How can a binder grip a surface where charged side chains and greasy patches lie side by side, spread over a helix, strand edges and loops? That is the problem posed by this site on the bacterial ribosomal silencing factor RsfS, and the binder is a nanobody.

Target sequence: MVRPKTIAKFMLEKKATNIKIFDVRKITSITDFFIVCDASSEPQIKAILNHVSRSLKKKGMRPVNIEGQDRNDWVLIDYFDFIIHIFSEDKRAFYDIDRLWADAKITHIEDQDEK

Starting nanobody: QVQLVESGGGLVQAGDSLRLSCAASGRTFSEYSMAWFRQAPGKEREFVAAITSNGRIAYYADSVRGRFTISKDNAKNTVNLRMNSLKSEDTAIYYCAAILAEDFGNFDPNDGGYYWGQGTQVTVSS

This is the structural model for those sequences.
């Protein structure tokens, strides 16, 4: 099984920001993990989506569902055991997913090269 | 195959800073991802921070993000944890851990494959 931190690494490879892993196993039955990131543009949303999905496909994983591919503000990729969210920066604050799942165990991911 | 020794713990007051260091011995230090865990009395060991083998990606628990900084020096075989703005809830034994290159788990201390140090005590008085 691919680990959430591996997905976060794929996101960083396409310069995603504000990357968080929410461990929700103790608070909902929807999935085990949310992996969430921000993108600064519609092309970057597509780049992150394509890179993450292609990288997971090489590891033998296919999504159950993908929502929002034709949108410019939010894409959801459902892999059953985890759900990936790619937001535009503006919509990340509007949907406030961080507050909705604040009781989850949250891991933050930082790229040391961007400091 | 790797031996880890933590240092830098002590008694400090809330708001103070500390720097923990973990010295590693062994041939393959540069191949390990490194992590800090902590264990308060009566609680289970919990993840604090981790850094990839090449030092480019760091991971932080929500409770320490923005206050703690992990760094890795492959030339000196050390990993450090700079802890700023310490709080009483940071009081714990801090353990250095080496994570096997193929095991990128969710930083669960109960997963196999960790090499553990002996721990160093950090006590933050209010």
């Amino acid at each position: 099984m691919v680990r959430p931190k591996t997905i976060a690494k794929f996101m960083l490879e396409k310069k995603a920001t504000n990357i968080k892993i929410f461990d929700v196993r103790k608070i909902t039955s929807i999935t085990d993990f949310f992996i969430v990131c921000d993108a600064s543009s519609e092309p970057q949303i597509k780049a992150i989506l394509n890179h993450v999905s292609r990288s997971l496909k090489k590891k033998g994983m296919r999504p159950v569902n993908i929502e929002g591919q034709d949108r410019n503000d939010w894409v959801l990729i459902d892999y059953f055991d985890f759900i990936i969210h790619i937001f535009s920066e503006d919509k990340r604050a509007f949907y406030d997913i961080d507050r909705l799942w604040a009781d989850a165990k949250i891991t933050h991911i930082e790229d040391q090269d961007e400091k | 195959q790797v031996q880890l020794v933590e240092s830098g713990g002590g008694l400090v007051q809330a708001g103070d800073s500390l720097r923990l260091s973990c010295a590693a011995s062994g041939r393959t230090f540069s191949e390990y991802s490194m992590a800090w865990f902590r264990q308060a009395p009566g609680k289970e060991r919990e993840f604090v921070a981790a850094i990839t083998s090449n030092g480019r990606i760091a991971y932080y628990a929500d409770s320490v993000r923005g206050r703690f900084t992990i760094s890795k020096d492959n030339a000196k075989n050390t990993v450090n944890l700079r802890m700023n703005s310490l709080k009483s809830e940071d009081t714990a034994i801090y353990y250095c851990a080496a994570i096997l290159a193929e095991d990128f788990g969710n930083f669960d201390p109960n997963d196999g494959g960790y090499y553990w140090g002996q721990g160093t005590q950090v006590t933050v008085s209010s």

Numbering runs sequentially along each chain, with no antibody scheme. The structures are predicted and the binding changes computed from them; nothing is measured. Every swap is made in the binder, on the best design so far, called the baseline.

At the start, the binder's CDR2 and adjoining framework pair backbone to backbone with target Ile106, His108, Glu110 and Gln112, while CDR3 lies near target Arg3, Lys5 and Phe33.

How would you rate Asn106→Gln in CDR3? Neutral, most likely. The longer amide still rests on target Phe33, and a new backbone hydrogen bond to target Lys105 brings no evident gain. The baseline stays.

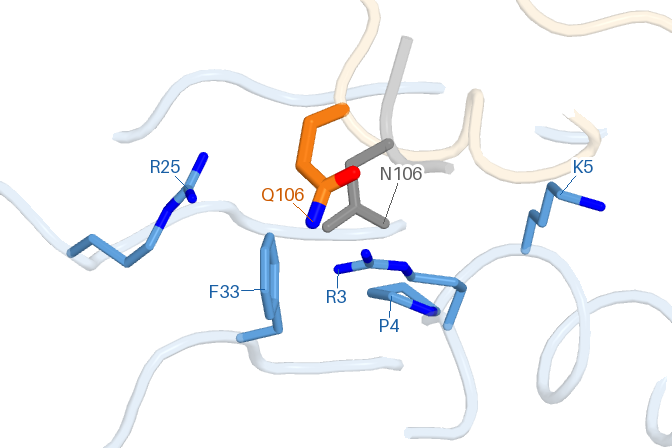
Asn106→Gln near target Lys5 and Phe33, with the old side chain gray, the new one orange and target residues blue. The close-ups each come from a single predicted structure, whose polar contacts are dashed; the text goes by what most predictions agree on, which may be fewer bonds.

What do Arg56→Lys, Asn106→Gly and Phe107→Met do to the strength of the complex? They are predicted to strengthen it. In CDR2, Lys56 keeps the backbone pairing with target Gln112 but gives up the salt bridge to target Asp113. In CDR3, Gly106 leaves target Phe33, while Met107 adds target Ile21 to its contacts. Binder Tyr59 and Gly105 gain hydrogen bonds to target Lys5. A slimmer, more flexible loop may settle better, though the credit cannot be divided. This becomes the baseline.

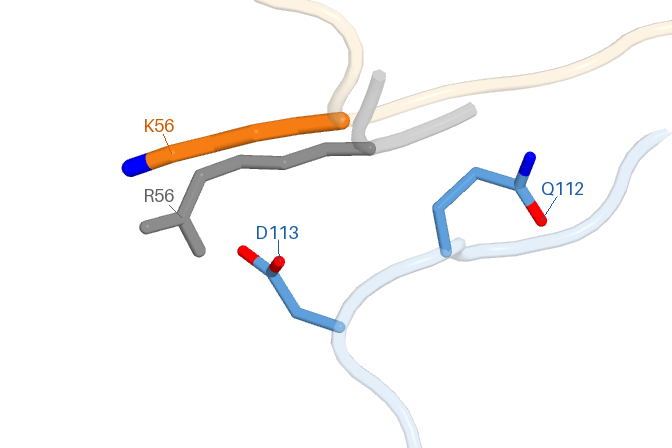
Arg56→Lys beside target Gln112 and Asp113.

Is the variant with Lys56→Tyr and Phe104→Tyr a downgrade? Yes, a large predicted one, with no reliable placement on the target. Position 56 loses its positive charge beside target Asp113, and the CDR3 ring lying against target Lys5 gains a hydroxyl that may be hard to accommodate. Either could be responsible.

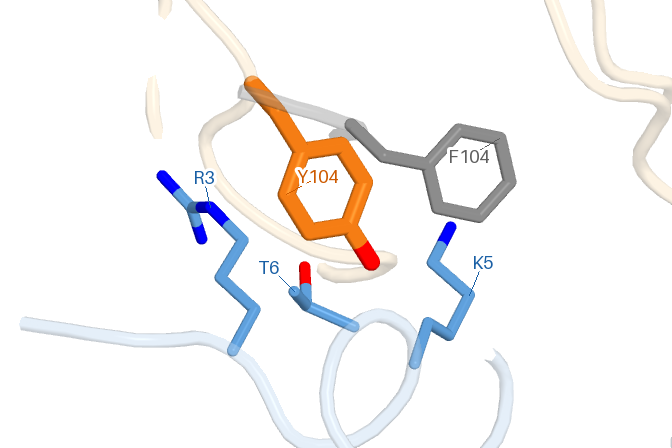
Phe104→Tyr laid onto the baseline pose, with target Arg3, Lys5 and Thr6.

How do Lys56→Met and Met107→Pro rate? Very harmful, most likely, and the binding geometry becomes uncertain. Methionine removes the charge at 56. Proline constrains the backbone and is probably too short to replace Met107 against target Lys5, Ile21 and Thr107.

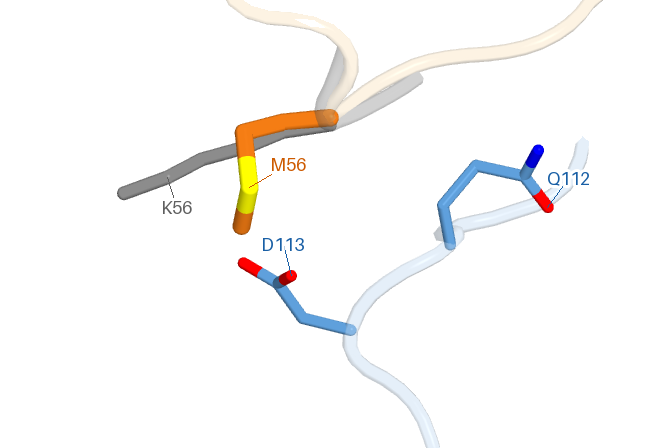
Lys56→Met laid onto the baseline pose, with target Gln112 and Asp113.

What does Pro109→Tyr in CDR3 do to the complex? It strengthens it in the prediction. Neither residue touches the target steadily, so the effect is presumably indirect, perhaps a loop freed from proline's constraint. Binder Phe47 now meets target Lys5, Tyr59 regains target Thr107, and Glu44 forms a salt bridge with target Lys26, although Asp111 loses one with target Arg3. The swap is carried forward.

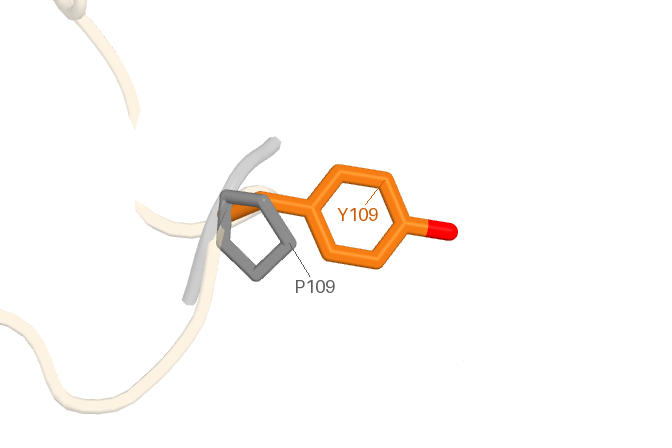
Pro109→Tyr, with no target residue close enough to draw.

Should Tyr59→His with Asp108→Glu count as a downgrade? Yes, a steep one by prediction, leaving no trustworthy pose. Binder Tyr59 lies against target Lys5, Thr107 and Ile109 and hydrogen-bonds to the Lys5 backbone, a reach histidine probably lacks. Binder Asp108 sits between the target's attractive Arg25 and repulsive Asp23, where extra length could also matter.

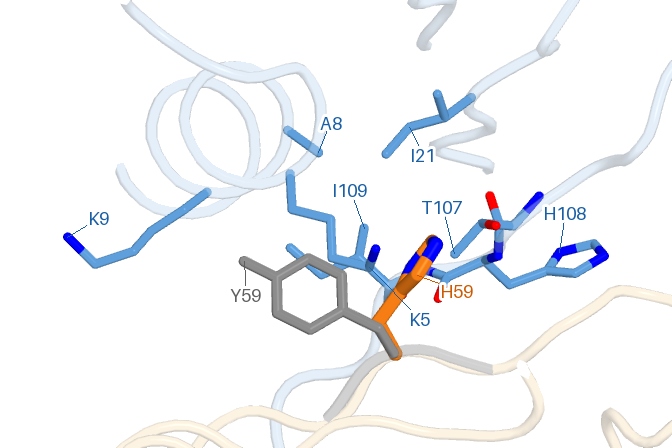
Tyr59→His laid onto the baseline pose, with target Lys5, Thr107 and Ile109.

What rating do Ile57→Lys, Phe104→Gln and Gly106→Gln earn? Very harmful, most likely; the model cannot settle on a complex. Binder Ile57 covers target Lys9 and Leu12, so lysine would bring a like charge to a greasy contact. The glutamines remove a ring and add bulk in the loop beside target Lys5.

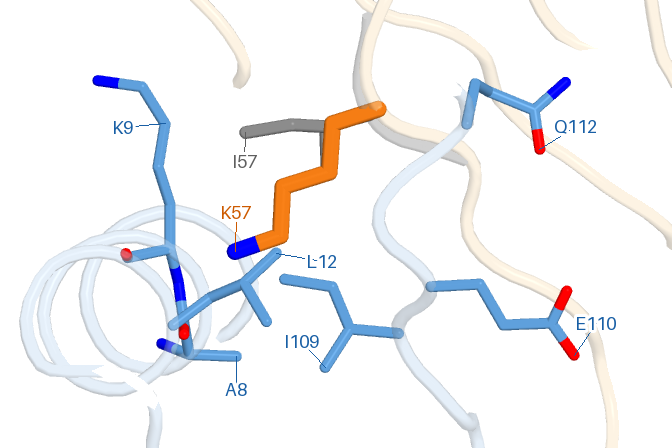
Ile57→Lys laid onto the baseline pose, with target Lys9 and Leu12.

How do Gly55→Ser and Gly105→Lys affect the strength of the complex? They are expected to weaken it greatly. Position 55 only grazes target Gln112 either way. Lys105 loses glycine's backbone pairing with target Lys5 and presses a positive charge against target Arg3, a plausible cause. Binder Phe47 and Ile57 also lose contacts.

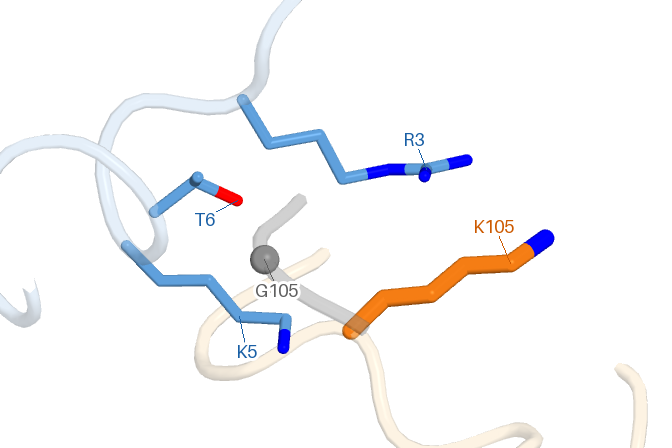
Gly105→Lys near target Arg3, Lys5 and Thr6.

Is Gly105→Trp with Asp108→Asn a step down from the baseline? Yes, a long one in the model. Tryptophan lies against target Lys5, Thr6 and Lys9, but binder positions 105 and 106 lose their backbone bonds to that lysine at position 5. Asn108 trades the salt bridge with target Arg25 for backbone bonds to target Met1 and Arg3. The new contacts apparently do not repay the old.

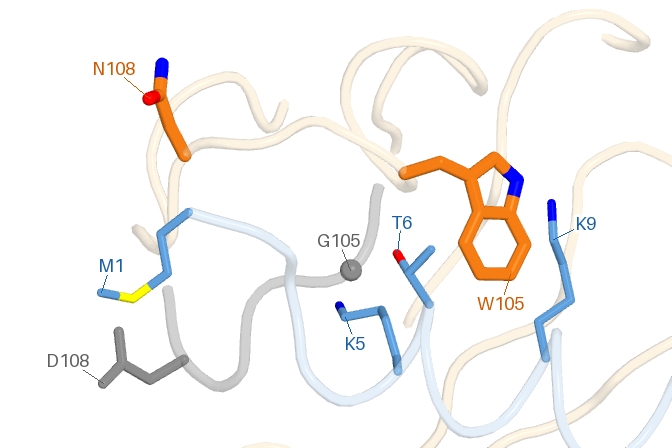
Gly105→Trp and Asp108→Asn, with the old binder laid onto the new pose beside target Met1, Lys5, Thr6 and Lys9.

How would you rate Lys56→Arg with Asp103→Arg? Very harmful, most likely. The binder docks differently, with Arg56 leaving target Gln112 for target Ile30, Asp78 and Phe80, and Arg103 meeting target Arg71. Since Arg56 suited the starting pose, suspicion falls on the charge reversal at CDR3 position 103, formerly next to target Arg3.

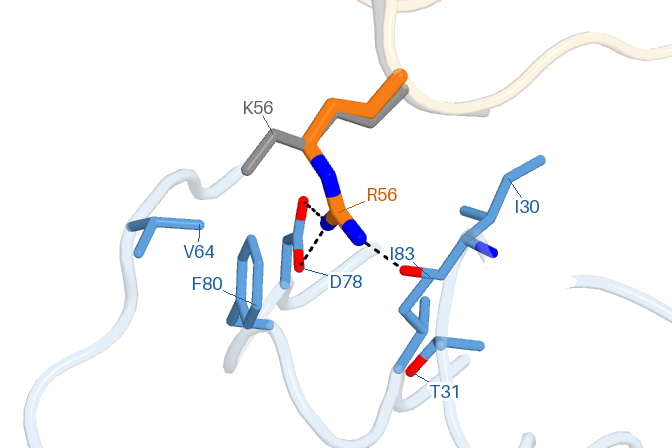
Lys56→Arg, with the old binder laid onto the new pose near target Ile30, Asp78 and Phe80.

What do Tyr59→His and Asp111→Gly do to the complex? They sharply weaken predicted binding, and no dependable pose emerges. In CDR3, Asp111 had bonded through its backbone to target Arg3, and glycine may loosen that stretch. A second failure with histidine points to the loss of Tyr59, without isolating it.

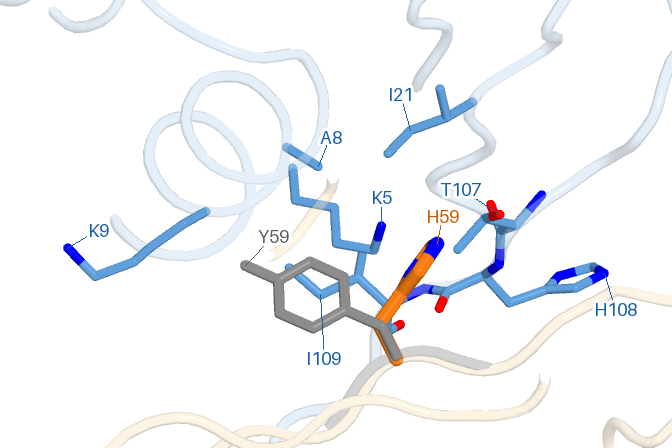
Tyr59→His laid onto the baseline pose, with target Lys5, Ile21 and Ile109.

Is the variant with Ala58→Val and Gly113→Lys a downgrade? No, it is a large predicted upgrade. Val58 keeps the backbone pairing with target Glu110 and now rests against that residue as well as target Gln112. Valine favors strand conformations, which may steady the pairing. Lys113 in CDR3 has no steady target contact but could contribute indirectly. Binder Glu102 gains a backbone bond to target Arg3, and the Glu44 salt bridge disappears. Both swaps enter the baseline.

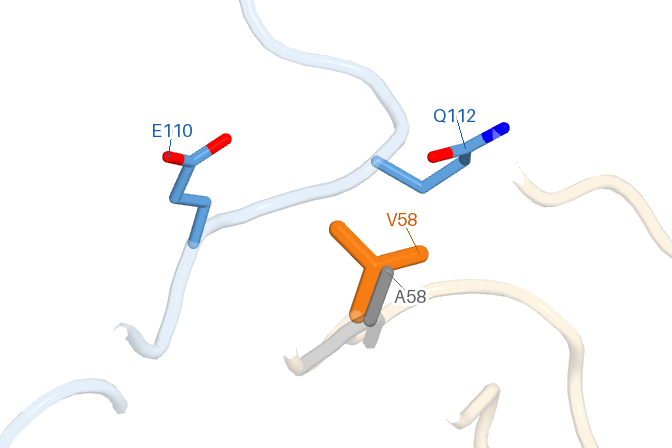
Ala58→Val beside target Glu110 and Gln112.

How do Gly106→Lys and Asp108→Lys rate? Very harmful, most likely, with no credible placement. Lys108 might suit target Asp23, but it replaces attraction to target Arg25 with repulsion. Lys106 adds bulk and positive charge where glycine's backbone bonded to target Lys5.

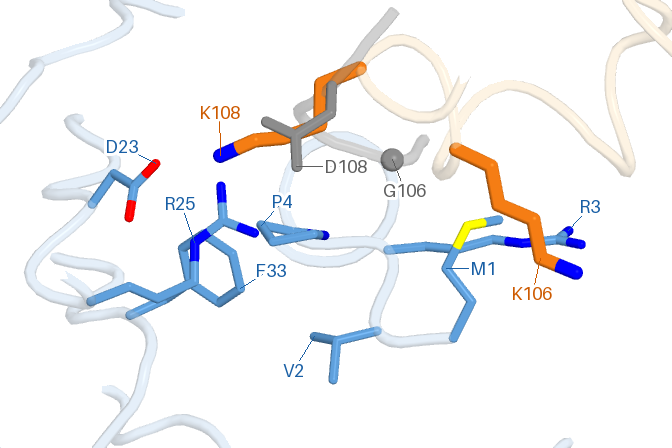
Gly106→Lys and Asp108→Lys laid onto the baseline pose, with target Arg3, Asp23 and Arg25.

What happens to the complex with Lys56→Asn, Gly105→Tyr and Gly106→Gln? It is predicted to be much weaker. Asn56 preserves the pairing with target Gln112. Tyr105 reaches target Lys5, Thr6 and Lys9, but both former glycines lose their bonds to target Lys5, which pass to neighboring residues, suggesting a shifted loop. Binder Phe47 loses its contacts and Tyr59 its hydrogen bond.

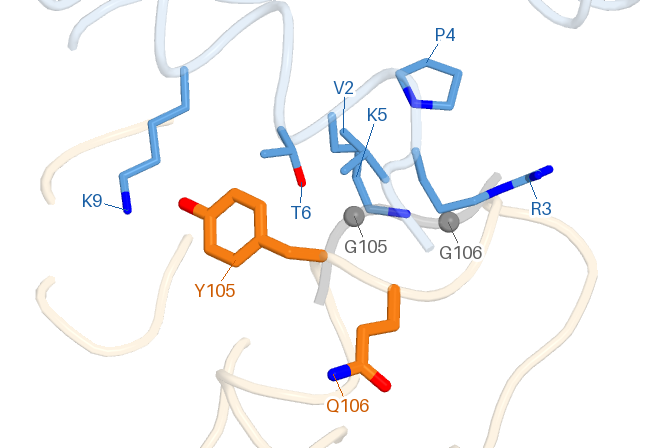
Gly105→Tyr and Gly106→Gln near target Arg3, Lys5, Thr6 and Lys9.

Do Phe104→Tyr, Gly105→Met and Gly106→Gln amount to a downgrade? Yes, a large computed one. Positions 104 and 105 lose steady contact, Gln106 only brushes target Met1, and binder Met107 leaves target Lys5 and Ile21. The loop seems to lift away, perhaps lacking room for the added side chains.

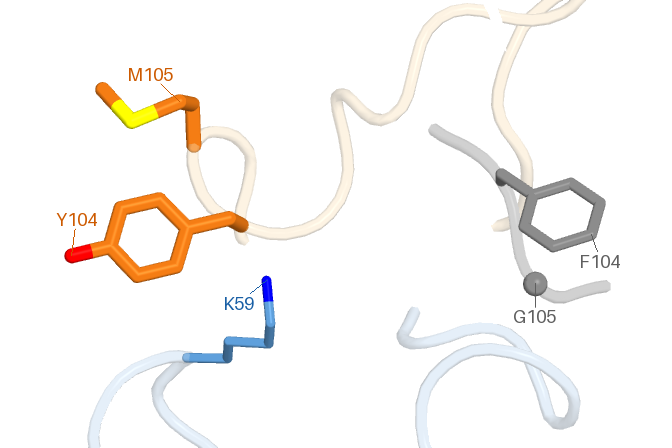
Gly105→Met and Phe104→Tyr, with the old binder laid onto the new pose and target Lys59 drawn.

The best design overall carries Arg56→Lys, Ala58→Val, Asn106→Gly, Phe107→Met, Pro109→Tyr and Gly113→Lys. It is predicted to bind far better than the start, with a confidently modelled interface.

Final nanobody: QVQLVESGGGLVQAGDSLRLSCAASGRTFSEYSMAWFRQAPGKEREFVAAITSNGKIVYYADSVRGRFTISKDNAKNTVNLRMNSLKSEDTAIYYCAAILAEDFGGMDYNDGKYYWGQGTQVTVSS

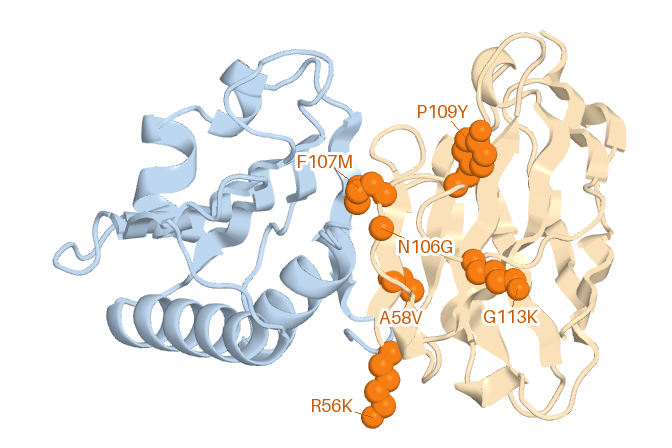
The final complex, with the target pale blue, the binder pale orange and side chains that differ from the start as orange spheres.

The predictions favor a binder that pairs its backbone with the target's strand edge through positions 56, 58, 60 and 62, with a strand-friendly valine at 58 and Arg65 opposite target Glu110. They favor hydrophobic Ile57 over target Leu12, aromatic Phe47, Tyr59 and Phe104 around target Lys5, and flexible Met107 against target Pro4, Ile21 and Phe33. In CDR3, they favor glycines at 105 and 106, whose backbones bond to target Lys5, an aspartate at 108 facing target Arg25, and tyrosine over proline at 109.

They disfavor bulk at those glycines, histidine at 59, and positive charge aimed at target Arg3, Lys5, Lys9 or Arg25. Only the preference at 109 comes from an isolated swap; the rest are inferred from contacts and combined changes.